Fitting an antibody to a patchwork surface on phosphoglycerate mutase

This site on Kurthia phosphoglycerate mutase mixes two kinds of chemistry. Aromatic rings and a methionine offer greasy surface to bury, while acidic and basic side chains need either water or polar partners. A binder, here an antibody Fv, has to cover the former without stranding the latter. Every structure below is a model, and each effect on binding comes from a computed interface score rather than an experiment.

The target: MVTLYITRHGQTEWNVQERIQGWFDSPLTNYGKDQANALCKRLSSTPFIAAYSSPSGRALETAKLILQGHQTPLFIKHELKEINVAEWQGMLVQKIKQQYPEAYDNYIHHAECFESLEGENYYDVLERAKKIIDKIEGKYEQDDNILVVTHSIVKKVLINYFLGHSIDQLCDSPHIDGTSLTIVHLENGHATIEKVGCVEHMPPKTRFSH

The starting Fv: VH: QVQLVQSGAEVKKPGSSVKVSCKASGYTFTLPIAHWVRQAPGQGLEWIGYIPTQTGIAEYNQKFKDKATITADESTNTAYMELSSLRSEDTAVYYCARLLKRGSYWGQGTLVTVSS VL: DIQMTQSPSTLSASVGDRVTITCSASSSLSYIHWYQQKPGKAPKLLIYTTSKLASGVPARFSGSGSGTEFTLTISSLQPDDFATYYCHQNDYYPYTFGQGTKVEVK

Modelled complex:
Amino acid sequence: MVTLYITRHGQTEWNVQERIQGWFDSPLTNYGKDQANALCKRLSSTPFIAAYSSPSGRALETAKLILQGHQTPLFIKHELKEINVAEWQGMLVQKIKQQYPEAYDNYIHHAECFESLEGENYYDVLERAKKIIDKIEGKYEQDDNILVVTHSIVKKVLINYFLGHSIDQLCDSPHIDGTSLTIVHLENGHATIEKVGCVEHMPPKTRFSH
Amino acid sequence: QVQLVQSGAEVKKPGSSVKVSCKASGYTFTLPIAHWVRQAPGQGLEWIGYIPTQTGIAEYNQKFKDKATITADESTNTAYMELSSLRSEDTAVYYCARLLKRGSYWGQGTLVTVSS
Amino acid sequence: DIQMTQSPSTLSASVGDRVTITCSASSSLSYIHWYQQKPGKAPKLLIYTTSKLASGVPARFSGSGSGTEFTLTISSLQPDDFATYYCHQNDYYPYTFGQGTKVEVK
């Protein structure tokens, strides 16, 4: 039984601005760094044998902050990148809603219907995310703890997959907060979820983090 | 039908710069993403970068980050690539392209020749 | 950077031959694409997502592979198929192409 500790990167400047990021990147805010440091403290006694991060700067910085005080090897995996939303990358969500109202509605509410002409759909994300999960399960043994630092859509897709749900059930998933913690046990190709999106480590939001 | 029409061939001296344009035409739609690819004489294809035209935020191959500047003008449905500090090694055909999942559209290519 | 290495670099063949081109990636990829380029022309997408035919591409073309090893196959070479073929990955920045395989008349 391998245990996955799956989290989303901390809050970024584009999260605050309400810009979609995808394969583009923006820096962690000070609050985003505080989120990662809080998770670092929460996980300080967890012995990680390895960590896996998206190559995006926001995910990699979050992973490095969580692993302070650990001697854990950190591997960068492109399978953990956020959904590629092509021409939406860097756009204000408000402008996307205005210019692409049907596609944006699908993106939020009907994941099975969402398409992008140059980017990814949710099935593309599922397929690549499954590959890294299978590789981790095949590589590590009983009682091994693995940190996984990724993004909102990837985390939602993985949780949905571990629950045995199809992509059309994704819209029922709760919001994924930055550094929220999901704990999953993998054994013989079966997943058991211990925690979903736990935020007990999060610092209180202040008016200066607005 | 989508067509990408590039500016004409250029002959430049070392140390100068050149700006290549790429306009979508023959079909009334926005060119949402423009990719730039080069091909040196007798050589293969090298990806330079791309730009979503609505944001104007380009992503670059690090090899070309100090050589190329990719921009877009959404109002004219045109993408641009400027090459600076030209050297003879920059002699190539430069393509703009839209790289869709099920197809691709390419400009005709722009030959940039750098010689003394 | 992901290196894409094609084999062979040049292939001499006759009309009707079965042609196989391989592409080896320096790291595991989710999928690759194949482009065809004729002299003096821009490249043309042939195969996307490893095995799917682009619009208007004849069924004699096929693609396969996974991980680091991919192939393009032409089941019965036609006169129009003498060209240079490139594999392409857009999974990792920077996007990269193979060095090309020229298929020429025997």

Numbering runs sequentially along each chain, not by an antibody scheme. Antibody residues are labelled heavy or light, and all others belong to the target. Each mutant is built on and compared with the working design, the best so far, which is initially the starting Fv.

Heavy I33K/E59I is predicted to impair binding severely. In the working design, heavy Ile33 of CDR-H1 rests against Ala86, Glu87 and Glu118, and heavy Glu59 of CDR-H2 lies against Phe24. A lysine near two glutamates sounds attractive, but the mutant cannot be placed reliably on the target, and neither substitution can be blamed alone.

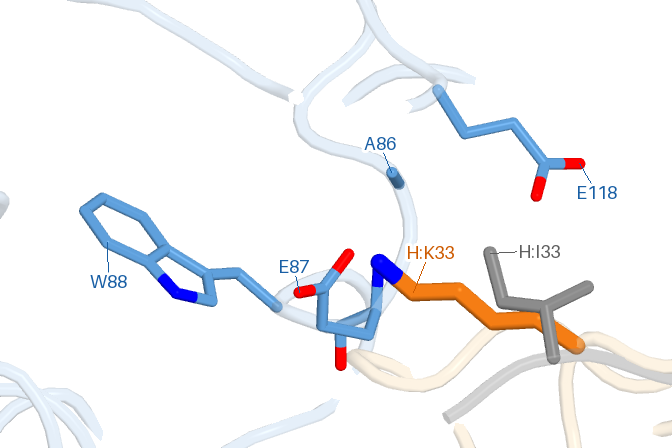
Heavy I33K overlaid on the working design's pose near Ala86, Glu87 and Glu118, with the old side chain gray, the new one orange and target residues blue. The close-ups each come from a single predicted structure, whose polar contacts are dashed; the text follows the consensus of the predictions, so the two can differ.

Heavy I33Y, on its own, is far inferior by the score. No dependable binding mode emerges. The space beside Ala86, Glu87 and Glu118 probably suits a compact aliphatic group better than a long aromatic one.

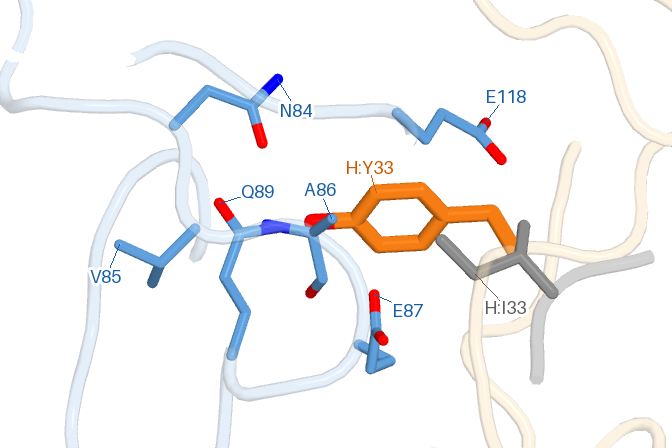
Heavy I33Y superimposed on the working design's pose, beside Ala86, Glu87 and Glu118.

Heavy I33R/Q54W with light Y93I underperforms badly in silico. Heavy Gln54 normally touches Met91 and hydrogen bonds to Gln99 and Tyr100, while light Tyr93 of CDR-L3 leans on Trp23. The new contacts are uncertain, though the result again fits limited room at heavy position 33.

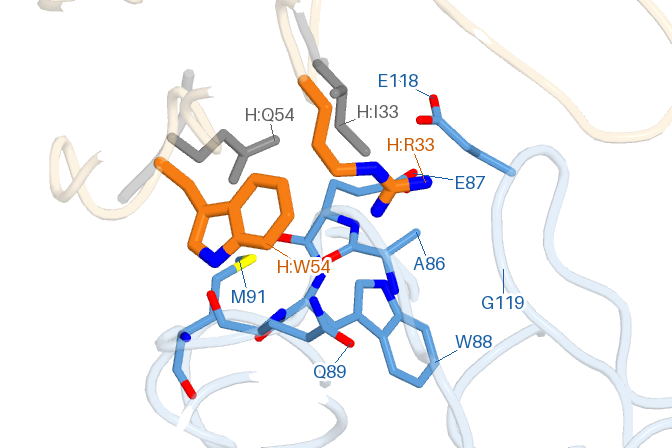
Heavy I33R/Q54W overlaid on the working design's pose, near Glu87, Met91 and Glu118.

Heavy P52L is predicted to improve binding greatly. The proline in CDR-H2 contacts Phe24; leucine keeps that contact and also reaches Gln89, apparently filling space the small ring leaves open. This mutant becomes the working design.

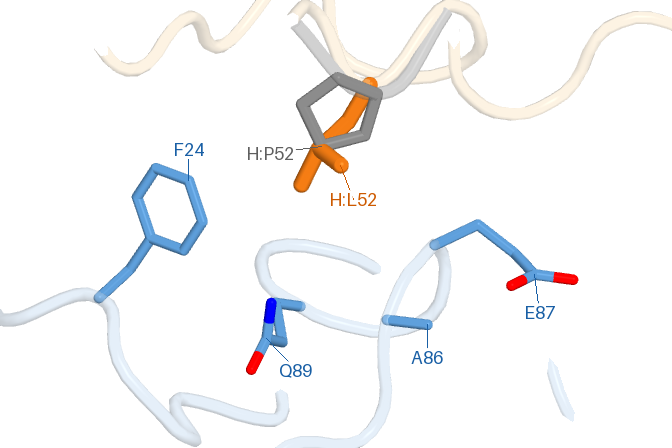
Heavy P52L with Phe24 and Gln89.

Heavy L52Y/Q54T is predicted to be highly damaging. It replaces the leucine spanning Phe24 and Gln89 and the glutamine bonded to Gln99 and Tyr100, leaving no trustworthy pose. Tyrosine may be too bulky, threonine too short, or both.

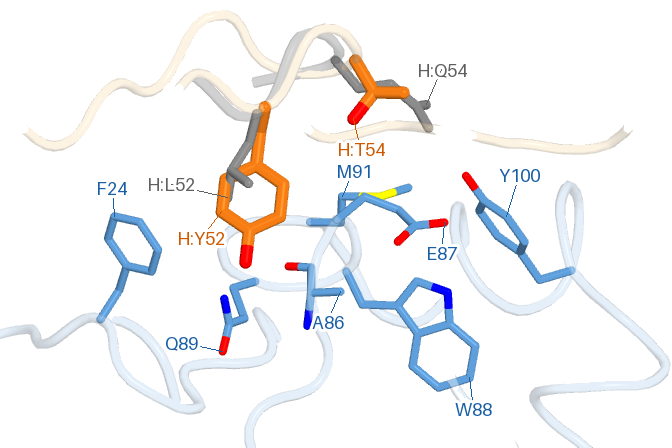
Heavy L52Y/Q54T laid onto the working design's pose, near Phe24, Gln89 and Met91.

With heavy I57H/L99N, the Fv is far inferior by the score. Heavy Ile57 of CDR-H2 sits against Trp14 and Phe24, and heavy Leu99 of CDR-H3 grazes Glu118. Both replacements are more polar, which may cost hydrophobic burial, but the modelled complex is too uncertain to show it.

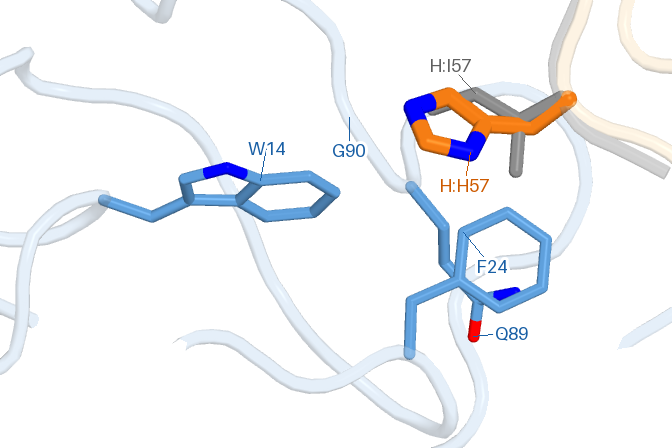
Heavy I57H with Trp14 and Phe24.

Light Y93A/Y95S strongly underperforms in silico. Light Tyr93 lies against Trp23, and light Tyr95 brushes Trp23 and Asn84; their small replacements make no lasting contact. Heavy Thr55 also loses Gly90 and heavy Ile57 loses Trp14, suggesting that these CDR-L3 rings help seat the whole Fv.

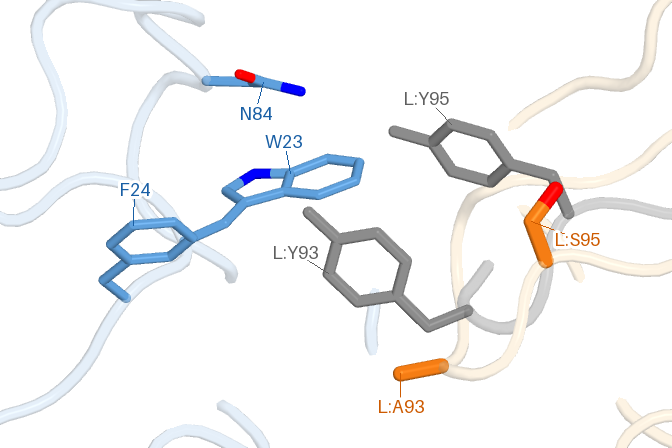
Light Y93A/Y95S with Trp23, Phe24 and Asn84.

Heavy I57L with light S30N is predicted to be advantageous. Leucine preserves the contacts with Trp14 and Phe24. In CDR-L1, where serine only skims Arg128 and Lys131, the longer asparagine hydrogen bonds to Lys131. Either change could supply the gain, which comes although heavy Gln54 loses its bond to Tyr100 and heavy Glu59 eases away from Phe24. Both substitutions join the working design.

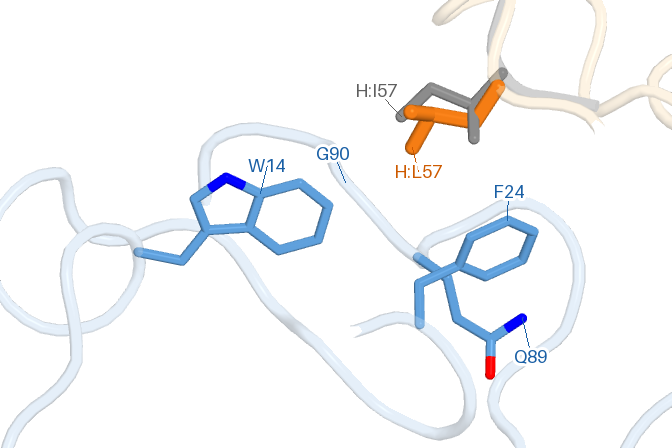
Heavy I57L with Trp14 and Phe24.

Heavy L99Q with light Y92H is predicted to be tolerated, with no clear gain. The glutamine stays at the fringe, near Leu117 and Glu118, and histidine meets His78 as the CDR-L3 tyrosine does, one ring standing in for another. The working design is unchanged.

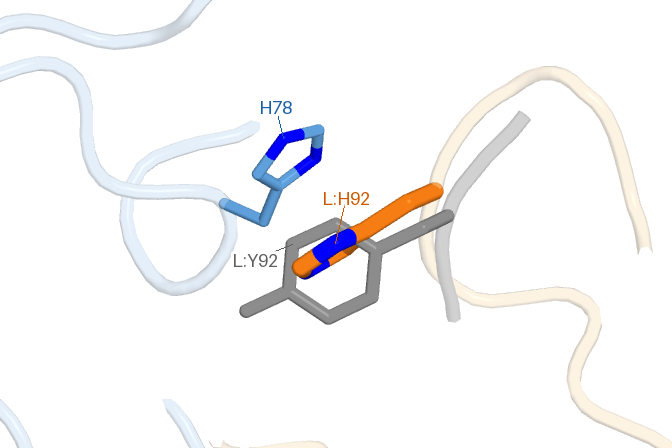
Light Y92H with His78.

Heavy E59M with light N90W/Y95W is inferior by the score. Methionine closes in on Phe24, but light Trp90 only grazes Trp23 and Glu118, and light Trp95 finds no steady partner. Glu118 gains a contact with heavy Arg98 yet loses its hydrogen bond from heavy His35, so the added bulk may disturb this polar junction.

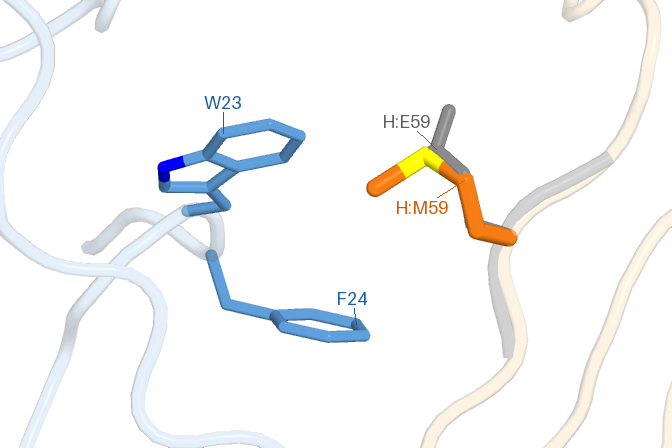
Heavy E59M with Trp23 and Phe24.

Heavy R98Y with light N30H/N90G is predicted to impair binding sharply. Heavy Arg98 of CDR-H3 forms a salt bridge with Glu118 that tyrosine cannot replace. Light His30 trades the Lys131 hydrogen bond for contact with Glu127 and Arg128, while light position 90 stays marginal. The lost polar pairings plausibly outweigh gains elsewhere, including heavy Gln54's restored bond to Tyr100.

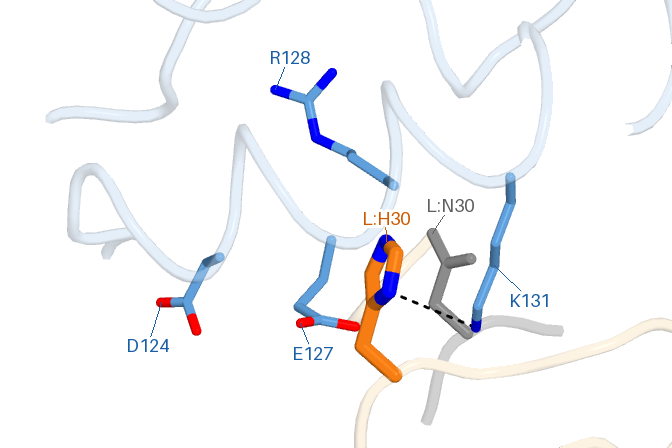
Light N30H with Glu127, Arg128 and Lys131.

Heavy L57E underperforms by a wide margin in silico. Its placement on the target is unresolved, but a likely reason is the cost of pulling a carboxylate out of water to sit where leucine covers Trp14 and Phe24.

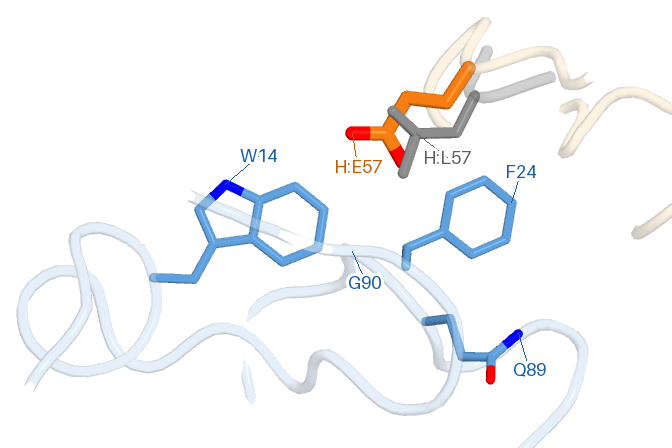
Heavy L57E overlaid on the working design's pose, near Trp14 and Phe24.

Heavy Q54E with light Y95S is far inferior by the score. Glutamate stays against Met91 and exchanges the Gln99 hydrogen bond for a salt bridge with Lys95, while serine loses the faint Trp23 contact. A new salt bridge thus guarantees nothing. Light Y95S appears in an earlier large loss too, so that tyrosine may have a structural role.

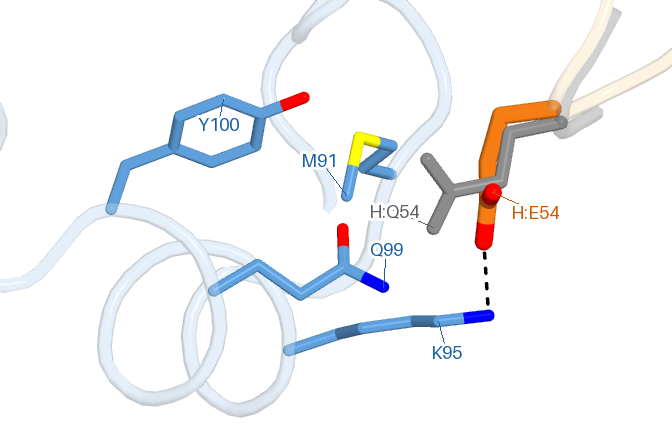
Heavy Q54E with Met91, Lys95 and Gln99.

Heavy K101R with light D91N/Y93L leaves predicted binding about level. In CDR-H3, arginine retains lysine's hydrogen bonds to the Leu117 and Gly119 backbones and its Asp124 salt bridge, and adds packing against Leu117. Light Asn91 loses the backbone hydrogen bond to Lys81. Light Leu93 still covers Trp23, now joined by light Tyr95, and light Tyr92 reaches Glu79. Gains and losses seem to cancel, and nothing is carried forward.

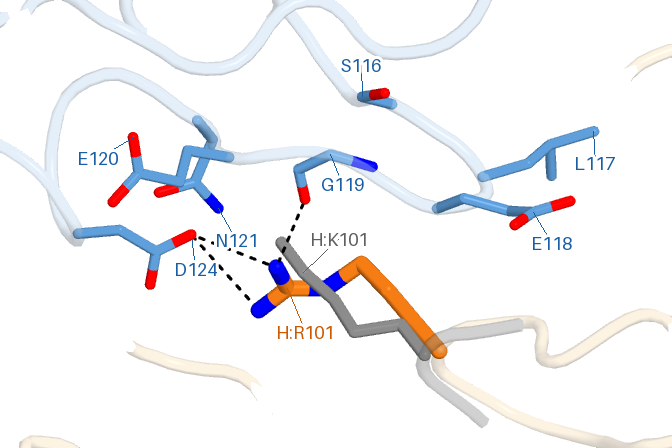
Heavy K101R with Leu117, Gly119 and Asp124.

Heavy L57W/L100H is predicted to be very damaging. Tryptophan still meets Trp14 and Phe24, and the CDR-H3 histidine still meets Leu117, as the leucines do. The contacts do not explain the loss.

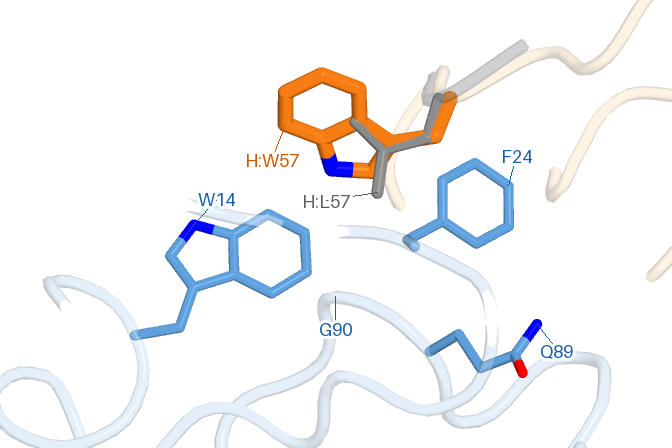
Heavy L57W with Trp14 and Phe24.

Light Y31S/Y95W underperforms in silico. Light Tyr31 of CDR-L1 skims Asp124 and Glu127, light Tyr95 skims Trp23, and neither replacement holds a contact. Light Tyr92 gains a hydrogen bond to Glu79, but heavy His35 loses its bond to Glu118. That loss occurs in both mutants carrying light Y95W, hinting that the tryptophan is responsible.

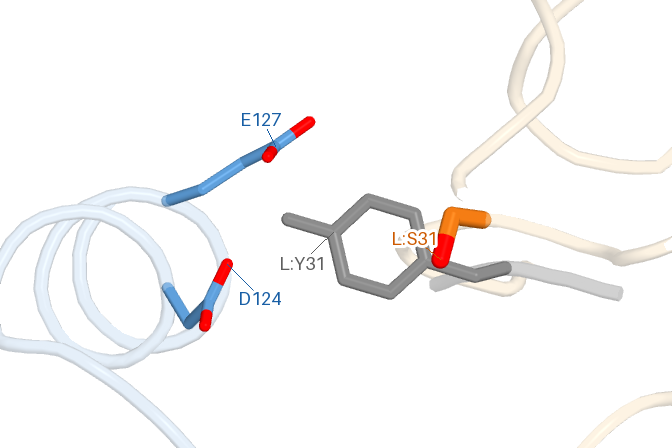
Light Y31S with Asp124 and Glu127.

Heavy Y50V/K101R with light D91N outperforms the working design in silico and replaces it. In CDR-H2, valine gives up tyrosine's contact with Phe24, while heavy Glu59 returns to that ring. Arginine keeps lysine's polar bonds and lies along Leu117 and Glu118. Light Asn91 again loses the Lys81 bond, and light Tyr92 gains Arg128. Since heavy K101R and light D91N were neutral alongside light Y93L, the difference may lie in adding the valine, keeping light Tyr93, or both.

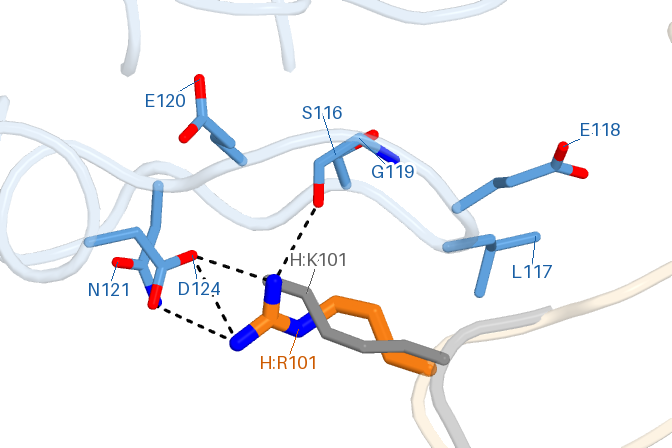
Heavy K101R with Leu117, Glu118 and Asp124.

The best design overall carries heavy Y50V/P52L/I57L/K101R and light S30N/D91N. It is far superior to the start by the score, and its interface is modelled with confidence.

Its sequence: VH: QVQLVQSGAEVKKPGSSVKVSCKASGYTFTLPIAHWVRQAPGQGLEWIGVILTQTGLAEYNQKFKDKATITADESTNTAYMELSSLRSEDTAVYYCARLLRRGSYWGQGTLVTVSS VL: DIQMTQSPSTLSASVGDRVTITCSASSSLNYIHWYQQKPGKAPKLLIYTTSKLASGVPARFSGSGSGTEFTLTISSLQPDDFATYYCHQNNYYPYTFGQGTKVEVK

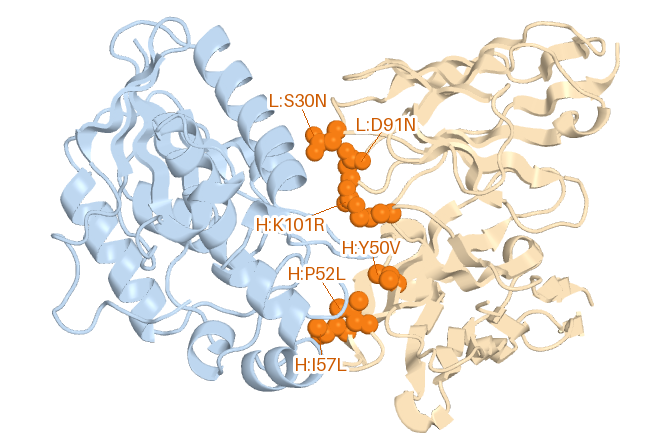
The whole final complex, with the target pale blue, the Fv pale orange and side chains that differ from the start as orange spheres.

On the greasy part of this target, the predictions favor medium-sized aliphatic side chains: leucines at heavy 52 and 57 over Phe24, Gln89 and Trp14, with isoleucine at heavy 33 beside Ala86. Trp23 appears to want a sizeable hydrophobic partner at light 93, and heavy Gln54 serves both Met91 and Gln99.

On the charged part, they favor well-placed polar partners: heavy His35 and heavy Arg98 for Glu118, a long basic residue at heavy 101 for Asp124 and the nearby loop backbone, and light Asn30 for Lys131. The clearest things to avoid are tyrosine at heavy 33 and glutamate at heavy 57, each tested alone. Combined mutants also caution against long basic residues at heavy 33, aromatic rings at heavy 52 or 57, and replacing light Tyr95, however little it touches the target.